Client: What is the target, and where is its site?

Consultant: It is D-alanine--poly(phosphoribitol) ligase subunit 2 from Kordia. The site spans helices and neighbouring loops.

Client: Here is the target sequence: MKEKFAIILSEILENTITPENIPEDVDLISYFEITSLNMIYLMLEIENVFDVEVNLEEVDVKTFFTYKSIKEFIEREQS

And here is the starting minibinder, 76 residues long: SKELEAAGKIKFDEELFKKLDEIKDEEEKEEKVKKAVEDLMKILKDKSLSEETREKARKLLEKYLIELKKMVKAMQ

The two are predicted to dock like this:
Amino acid sequence: MKEKFAIILSEILENTITPENIPEDVDLISYFEITSLNMIYLMLEIENVFDVEVNLEEVDVKTFFTYKSIKEFIEREQS
Amino acid sequence: SKELEAAGKIKFDEELFKKLDEIKDEEEKEEKVKKAVEDLMKILKDKSLSEETREKARKLLEKYLIELKKMVKAMQ
């Protein structure tokens, strides 16, 4: 999972991000200086790569602030 | 005070949301929506602000992100 997520981040940030560069429980928005548009692209790429639906009416936006919470969301939606 | 400043930004962005349909320039609308998202995310992350203020920002942020997602999908 983290390898695929690193690829998504690399595409969005237009920089090479490795799995080792992604902290587990740190606010990624501040850590990588993610813009609002990049956050939308991140959500869209998560839907596409992991074949899940991001429904912001049902999912707290804070879910997408850390890798830990993103991973838990994806695992929950795929089970 | 930070609370009054945050409350003012939230009120401004609430009024803007009601008037989004009146903005006919799609580029202008997108820029205003992006700005509102960034303002609200800053408020939501500021632990020195009251829980009530942060919760108001969170609810409004969700509305704006839904709109921004629609705009991005329409370009695909």
């Amino acid at each position: 999972m983290k390898e695929k997520f690193a690829i998504i981040l690399s595409e969005i940030l237009e920089n090479t991000i490795t799995p080792e560069n992604i902290p587990e429980d740190v606010d990624l928005i501040s850590y990588f200086e993610i813009t609002s548009l990049n956050m939308i692209y991140l959500m869209l790429e998560i839907e596409n790569v992991f074949d899940v639906e991001v429904n912001l009416e049902e999912v707290d936006v804070k879910t997408f602030f850390t890798y830990k919470s993103i991973k838990e969301f994806i695992e929950r939606e795929q089970s | 005070s930070k609370e009054l400043e945050a409350a003012g930004k939230i009120k401004f962005d609430e009024e803007l949301f009601k008037k989004l349909d009146e903005i006919k320039d799609e580029e202008e609308k997108e820029e205003k929506v992006k700005k509102a998202v960034e303002d609200l995310m800053k408020i939501l992350k500021d632990k020195s602000l009251s829980e009530e203020t942060r919760e108001k920002a969170r609810k409004l942020l969700e509305k704006y992100l839904i709109e921004l997602k629609k705009m991005v999908k329409a370009m695909q």

Consultant: Every structure and binding outcome here is a computed prediction, not a measurement. Each candidate changes the best binder so far, the working design.

Client: How do you rate E38->D?

Consultant: Most likely neutral for predicted binding, so the start stays. D38, on binder helix 2, hydrogen-bonds to target S36, including its backbone. The start has no reliable placement on the target, so there are no earlier contacts to compare.

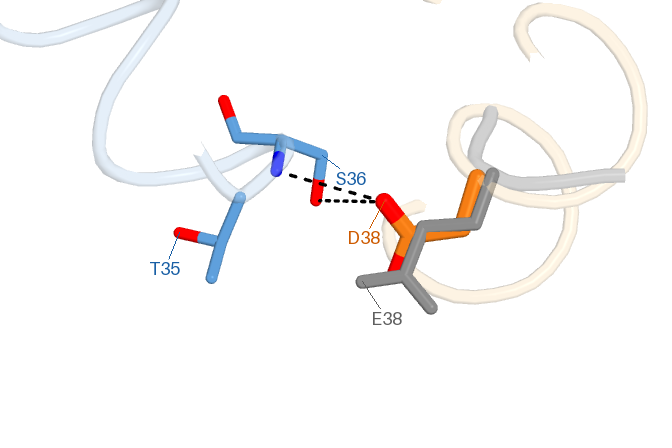
E38->D beside target T35 and S36, with the old side chain gray, the new one orange and target residues blue. The close-ups each come from a single predicted structure, whose polar contacts are dashed; the text counts only contacts that most of the models share.

Client: Does V37->N disrupt association with the target?

Consultant: No, predicted association improves, and this becomes the working design. The previously unsettled binder now rests N37, on helix 2, against target S36. An amide plausibly suits that small polar residue better than valine does.

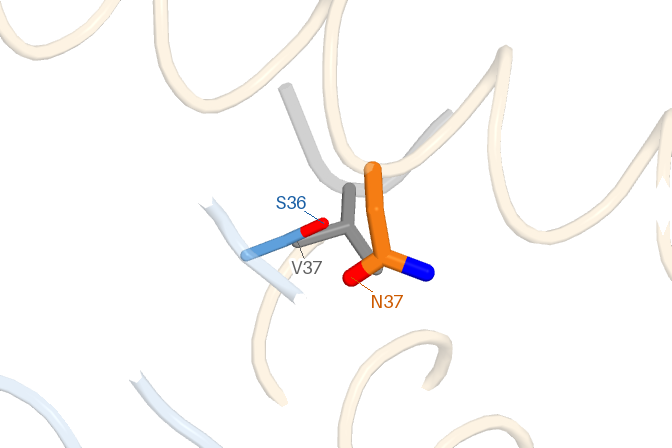
V37->N beside target S36.

Client: Does L68->E strengthen the binder's hold?

Consultant: No, modelled binding weakens, so L68 stays. From helix 3, it lies against target S36 and I40, whereas the glutamate version has no dependable placement. Burying a charge beside isoleucine is probably costly.

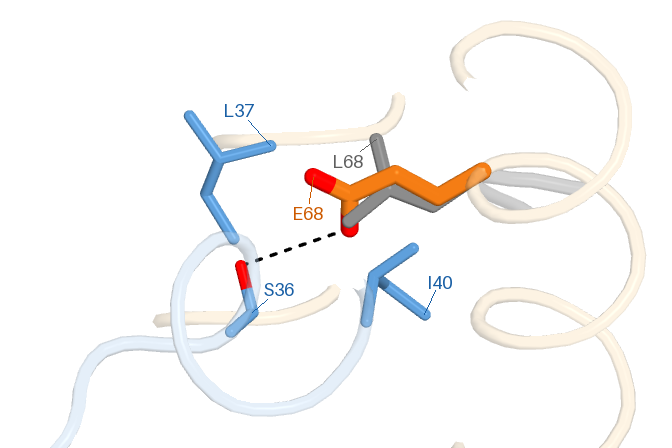
L68->E with target S36, L37 and I40.

Client: Should R58->F + I66->W count as a gain of binding?

Consultant: No, it is a predicted loss, and both are dropped. On helix 3, R58 forms a salt bridge with target D60 and touches target K62 despite their like charges, while I66 meets target L56 and E57. With both aromatics, docking becomes uncertain. Lost charge pairing or added bulk could be responsible.

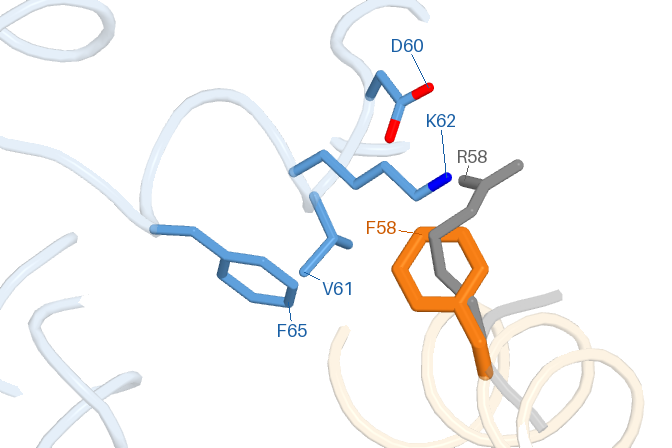
R58->F with target D60, V61, K62 and F65.

Client: Does E62->K + L65->W undermine the working design?

Consultant: No, it is predicted to build on it, and both helix 3 changes carry forward. Binder E62 sits near target D60, another negative charge; lysine removes that pairing, keeps target V61 and reaches E57. Binder L65 touches target I40 and V61, while tryptophan adds M39, M43 and a hydrogen bond to S36. Binder N37 also gains a bond to that serine, though binder M41 leaves it. Either change could be helping.

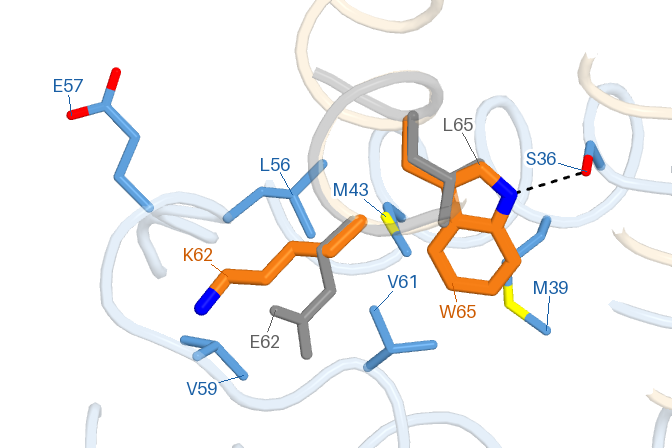
E62->K + L65->W with target S36, M39, M43, E57 and V61.

Client: What is your rating of K45->G + W65->L?

Consultant: Most likely harmful to predicted binding, so neither stays. K45, on helix 2, leans on target I29, whereas glycine only grazes S30. Leucine at binder position 65 keeps target I40 and V61 but gives up S36, M39 and M43. Both changes shrink the interface, and this candidate cannot separate their effects.

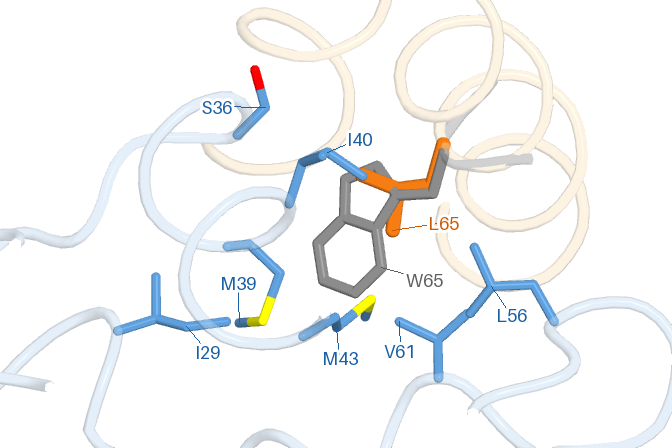
W65->L with target S36, M39, I40, M43 and V61.

Client: Does V72->S disrupt association?

Consultant: Yes, severely in the prediction, so V72 stays. This helix 3 valine nestles against target I40 and Y41, and with serine the binder finds no convincing position. A small hydroxyl side chain probably cannot replace that nonpolar contact.

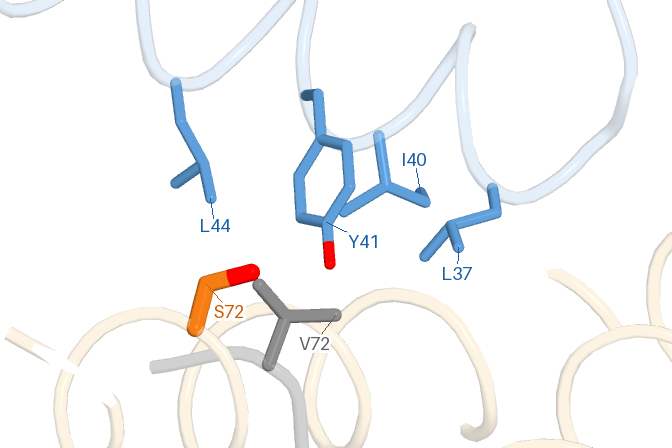
V72->S with target L37, I40, Y41 and L44.

Client: Does M41->S tighten the hold on the target?

Consultant: No, computed binding is far weaker, and M41 stays. Methionine reaches from helix 2 to target I29 and T35, while serine makes no lasting contact. Binder W65 also trades target S36 for L56 and F64, and binder K45 gains a salt bridge to target D27. Those gains apparently cannot make up the loss.

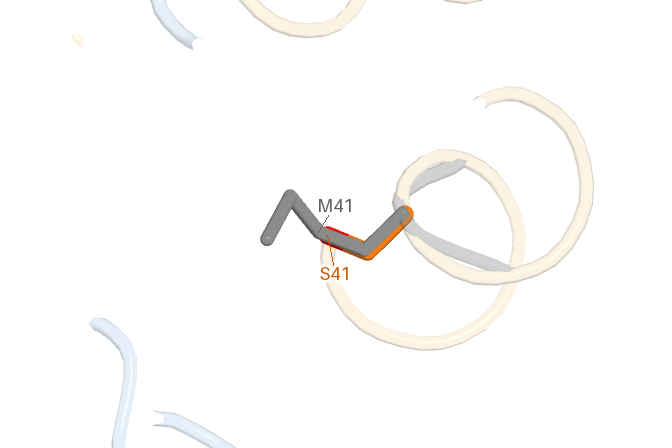
M41->S, with the old binder laid onto the new pose and no target residue near enough to draw.

Client: Is L68->F a gain-of-binding variant?

Consultant: No, it is expected to lose binding and is set aside. Phenylalanine keeps leucine's contacts with target S36 and I40 and adds L37. Meanwhile, binder M41 replaces W65 in packing against target S36. The ring may crowd its neighbours, but the contacts do not clearly explain the loss.

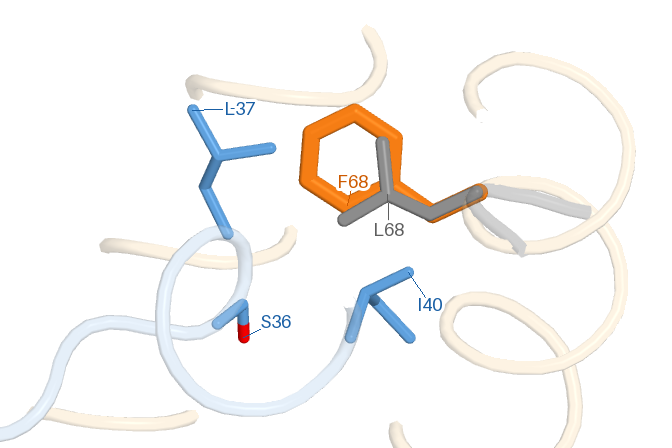
L68->F with target S36, L37 and I40.

Client: Does I66->R + L68->V undercut what the working design does well?

Consultant: Yes, predicted binding falls sharply, and neither is kept. Binder I66 covers target L56 and E57, and binder L68 covers target S36 and I40; afterwards, no placement is trustworthy. Charge at the first position or shorter reach at the second might spoil the fit.

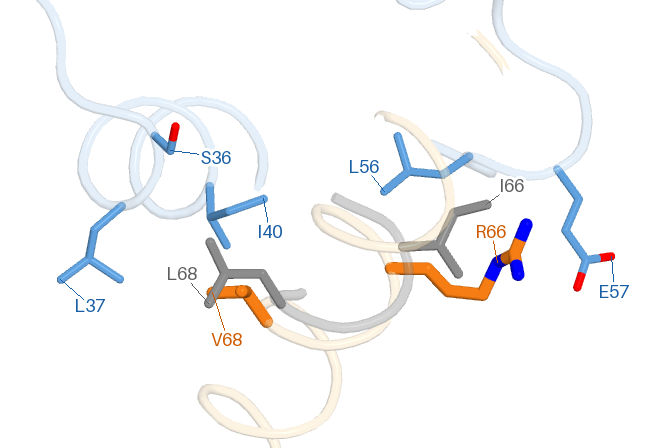
I66->R + L68->V with target S36, I40, L56 and E57.

Client: How would you rate E30->F?

Consultant: Most likely beneficial, by prediction, and it joins the working design. E30, on helix 2, has no persistent target contact, and phenylalanine only brushes target L37. Binder L68 also reaches that leucine, and binder M41 takes over W65's packing against target S36. These small shifts leave the gain largely unexplained.

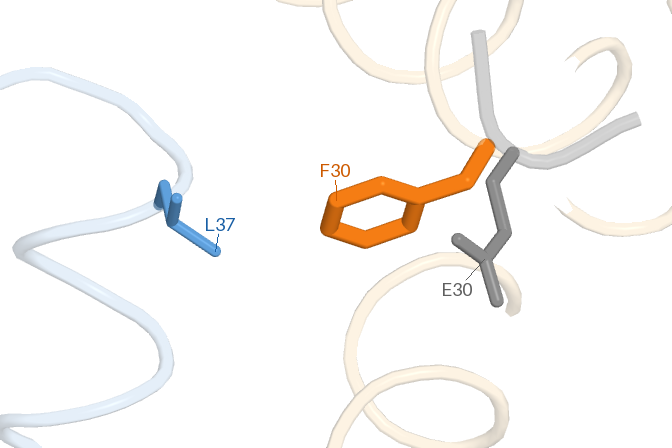
E30->F beside target L37.

Client: Does N37->V interfere with association?

Consultant: Yes, modelled association suffers greatly, so N37 stays. Valine still touches target S36 but cannot make asparagine's hydrogen bond. Binder W65 loses its own bond to that serine, and binder R58 parts from target K62. This suggests that a polar residue here helps seat the wider interface.

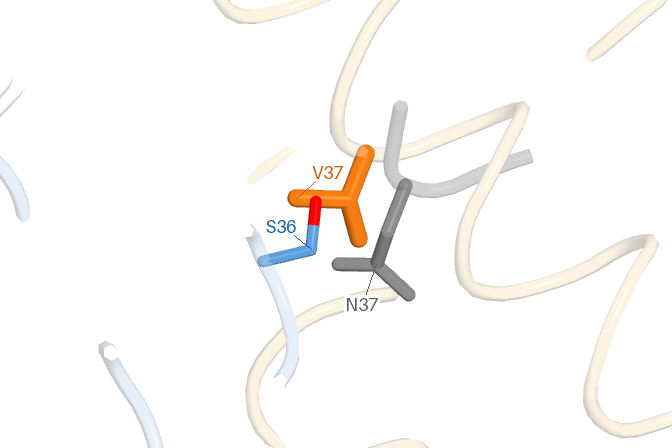
N37->V beside target S36.

Client: On the present working design, does E38->D strengthen binding?

Consultant: Yes, predicted binding strengthens, and D38 is kept. Glutamate has no stable target contact, while the shorter aspartate hydrogen-bonds to target S36, backbone included. Binder N37 and W65 give up their bonds to that serine, W65 gains target L56, and binder K45 leaves target I29. Since the same change is neutral in the starting design, its value seems to depend on the surrounding interface.

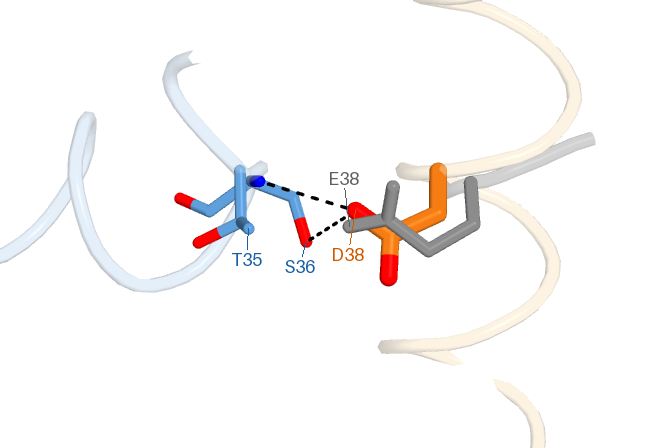
E38->D with target T35 and S36.

Client: Should K34->M + K45->G be considered a gain?

Consultant: No, computed binding drops, and both lysines stay. On helix 2, K34 skims target S36 and L37, while methionine settles against L37. Glycine loses binder K45's light contact with target D27 and S30. The pair alone cannot show which matters.

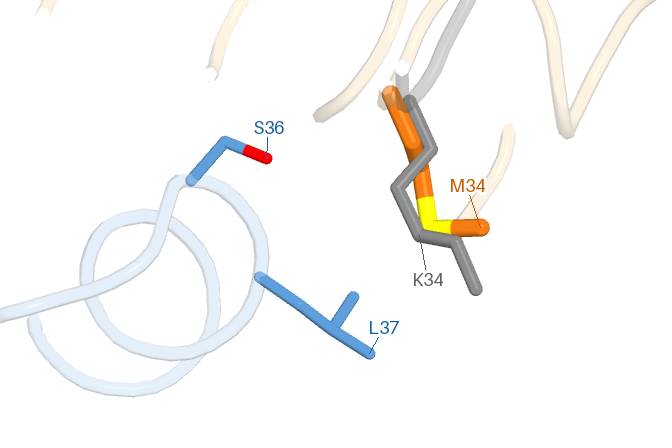
K34->M with target S36 and L37.

Client: Does L68->S + K69->G undermine the working design?

Consultant: Yes, the predicted loss is large, and both are discarded. Binder L68 meets target S36 and I40. Its helix 3 neighbour K69 lies along target I40, L44 and L56, forms a salt bridge with E47 and hydrogen-bonds to the V54 backbone. With both shortened, docking is unreliable, probably because so much contact disappears together.

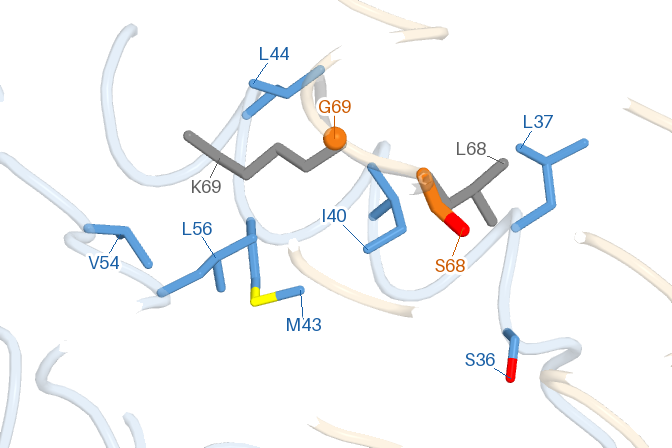
L68->S + K69->G with target S36, I40, L44, V54 and L56.

Client: How does K34->M rate by itself?

Consultant: Most likely harmful in the model, so K34 remains. Methionine again exchanges light contact with target S36 and L37 for firmer contact with L37, and binder R58 slips off target V61. This change can therefore hurt without K45->G, though the contacts give no clear reason.

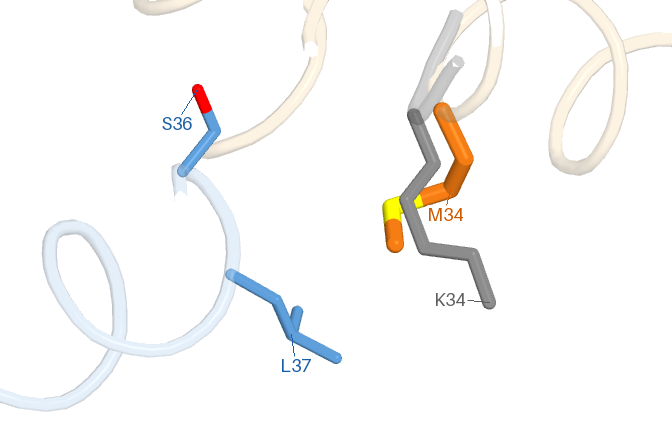
K34->M beside target S36 and L37.

Client: Does L44->G + K69->R disrupt association?

Consultant: No, association is predicted to improve, and both carry forward. Binder L44, on helix 2, presses on target F65, which glycine scarcely reaches. R69 keeps target I40, L56 and the V54 backbone bond but loses target L44 and E47. Elsewhere, binder R58 loses its salt bridge and binder K73 leaves target L44, while binder K45 gains a salt bridge to target D27 and a hydrogen bond to S30. Helix 2 may settle differently, but neither change earns the credit alone.

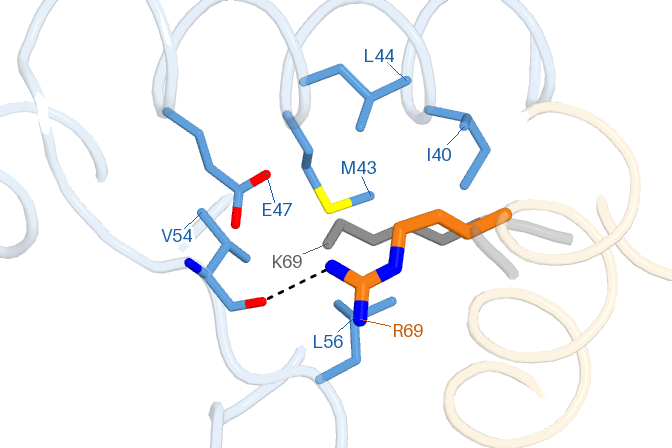
K69->R with target I40, L44, E47, V54 and L56.

Client: Does W65->L alone strengthen the hold?

Consultant: No, expected binding weakens, so W65 stays. Tryptophan spans target M39, I40, M43, L56, V61 and F64, while leucine retains only I40 and V61. Binder K62 also loses target V61. The broad ring probably fills this hydrophobic patch more completely.

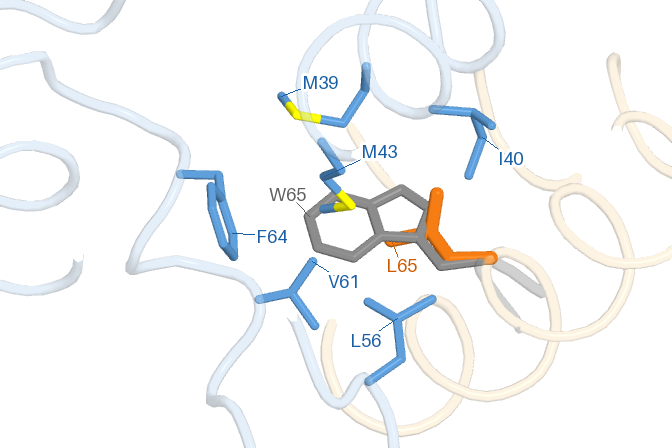
W65->L with target M39, I40, M43, L56, V61 and F64.

Client: Which design comes out best overall?

Consultant: The one carrying E30->F + V37->N + E38->D + L44->G + E62->K + L65->W + K69->R. Its predicted binding is far better than the start's, and its interface is modelled with confidence.

Its sequence is: SKELEAAGKIKFDEELFKKLDEIKDEEEKFEKVKKANDDLMKIGKDKSLSEETREKARKLLKKYWIELRKMVKAMQ

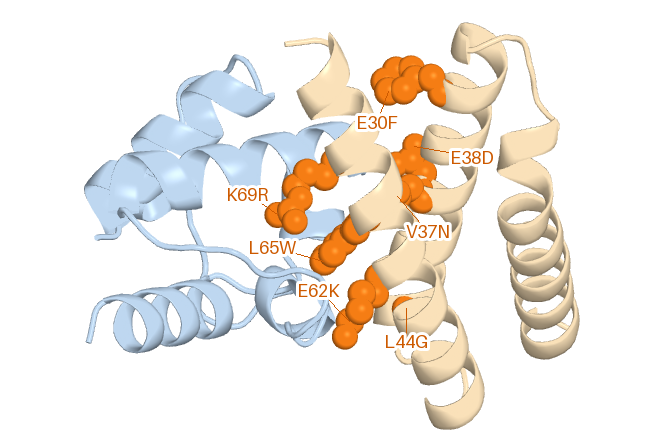
The whole final complex, with the target pale blue, the binder pale orange and side chains that differ from the start as orange spheres.

Client: What does this target want from a binder?

Consultant: On binder helix 3, the predictions favor a fitted hydrophobic face: a broad aromatic at W65 for the patch around target M39, M43 and V61, leucine at 68 against target I40, and nonpolar V72 against target I40 and Y41. Binder I66 and the long, positive R58, K62 and R69 flank that face, though their evidence comes only from paired changes.

On helix 2, they favor short polar N37 and D38 at target S36, and the long, nonpolar M41 against target I29 and T35. Binder K34 and F30 are preferred for less obvious reasons, and binder K45 offers a positive partner for target D27.

The predictions argue most strongly against serine at binder positions 41 or 72, valine at 37, and the pairs I66->R + L68->V and L68->S + K69->G. They also disfavor glutamate or phenylalanine at 68, leucine at 65 and methionine at 34, so extra hydrophobic contact is not automatically an improvement.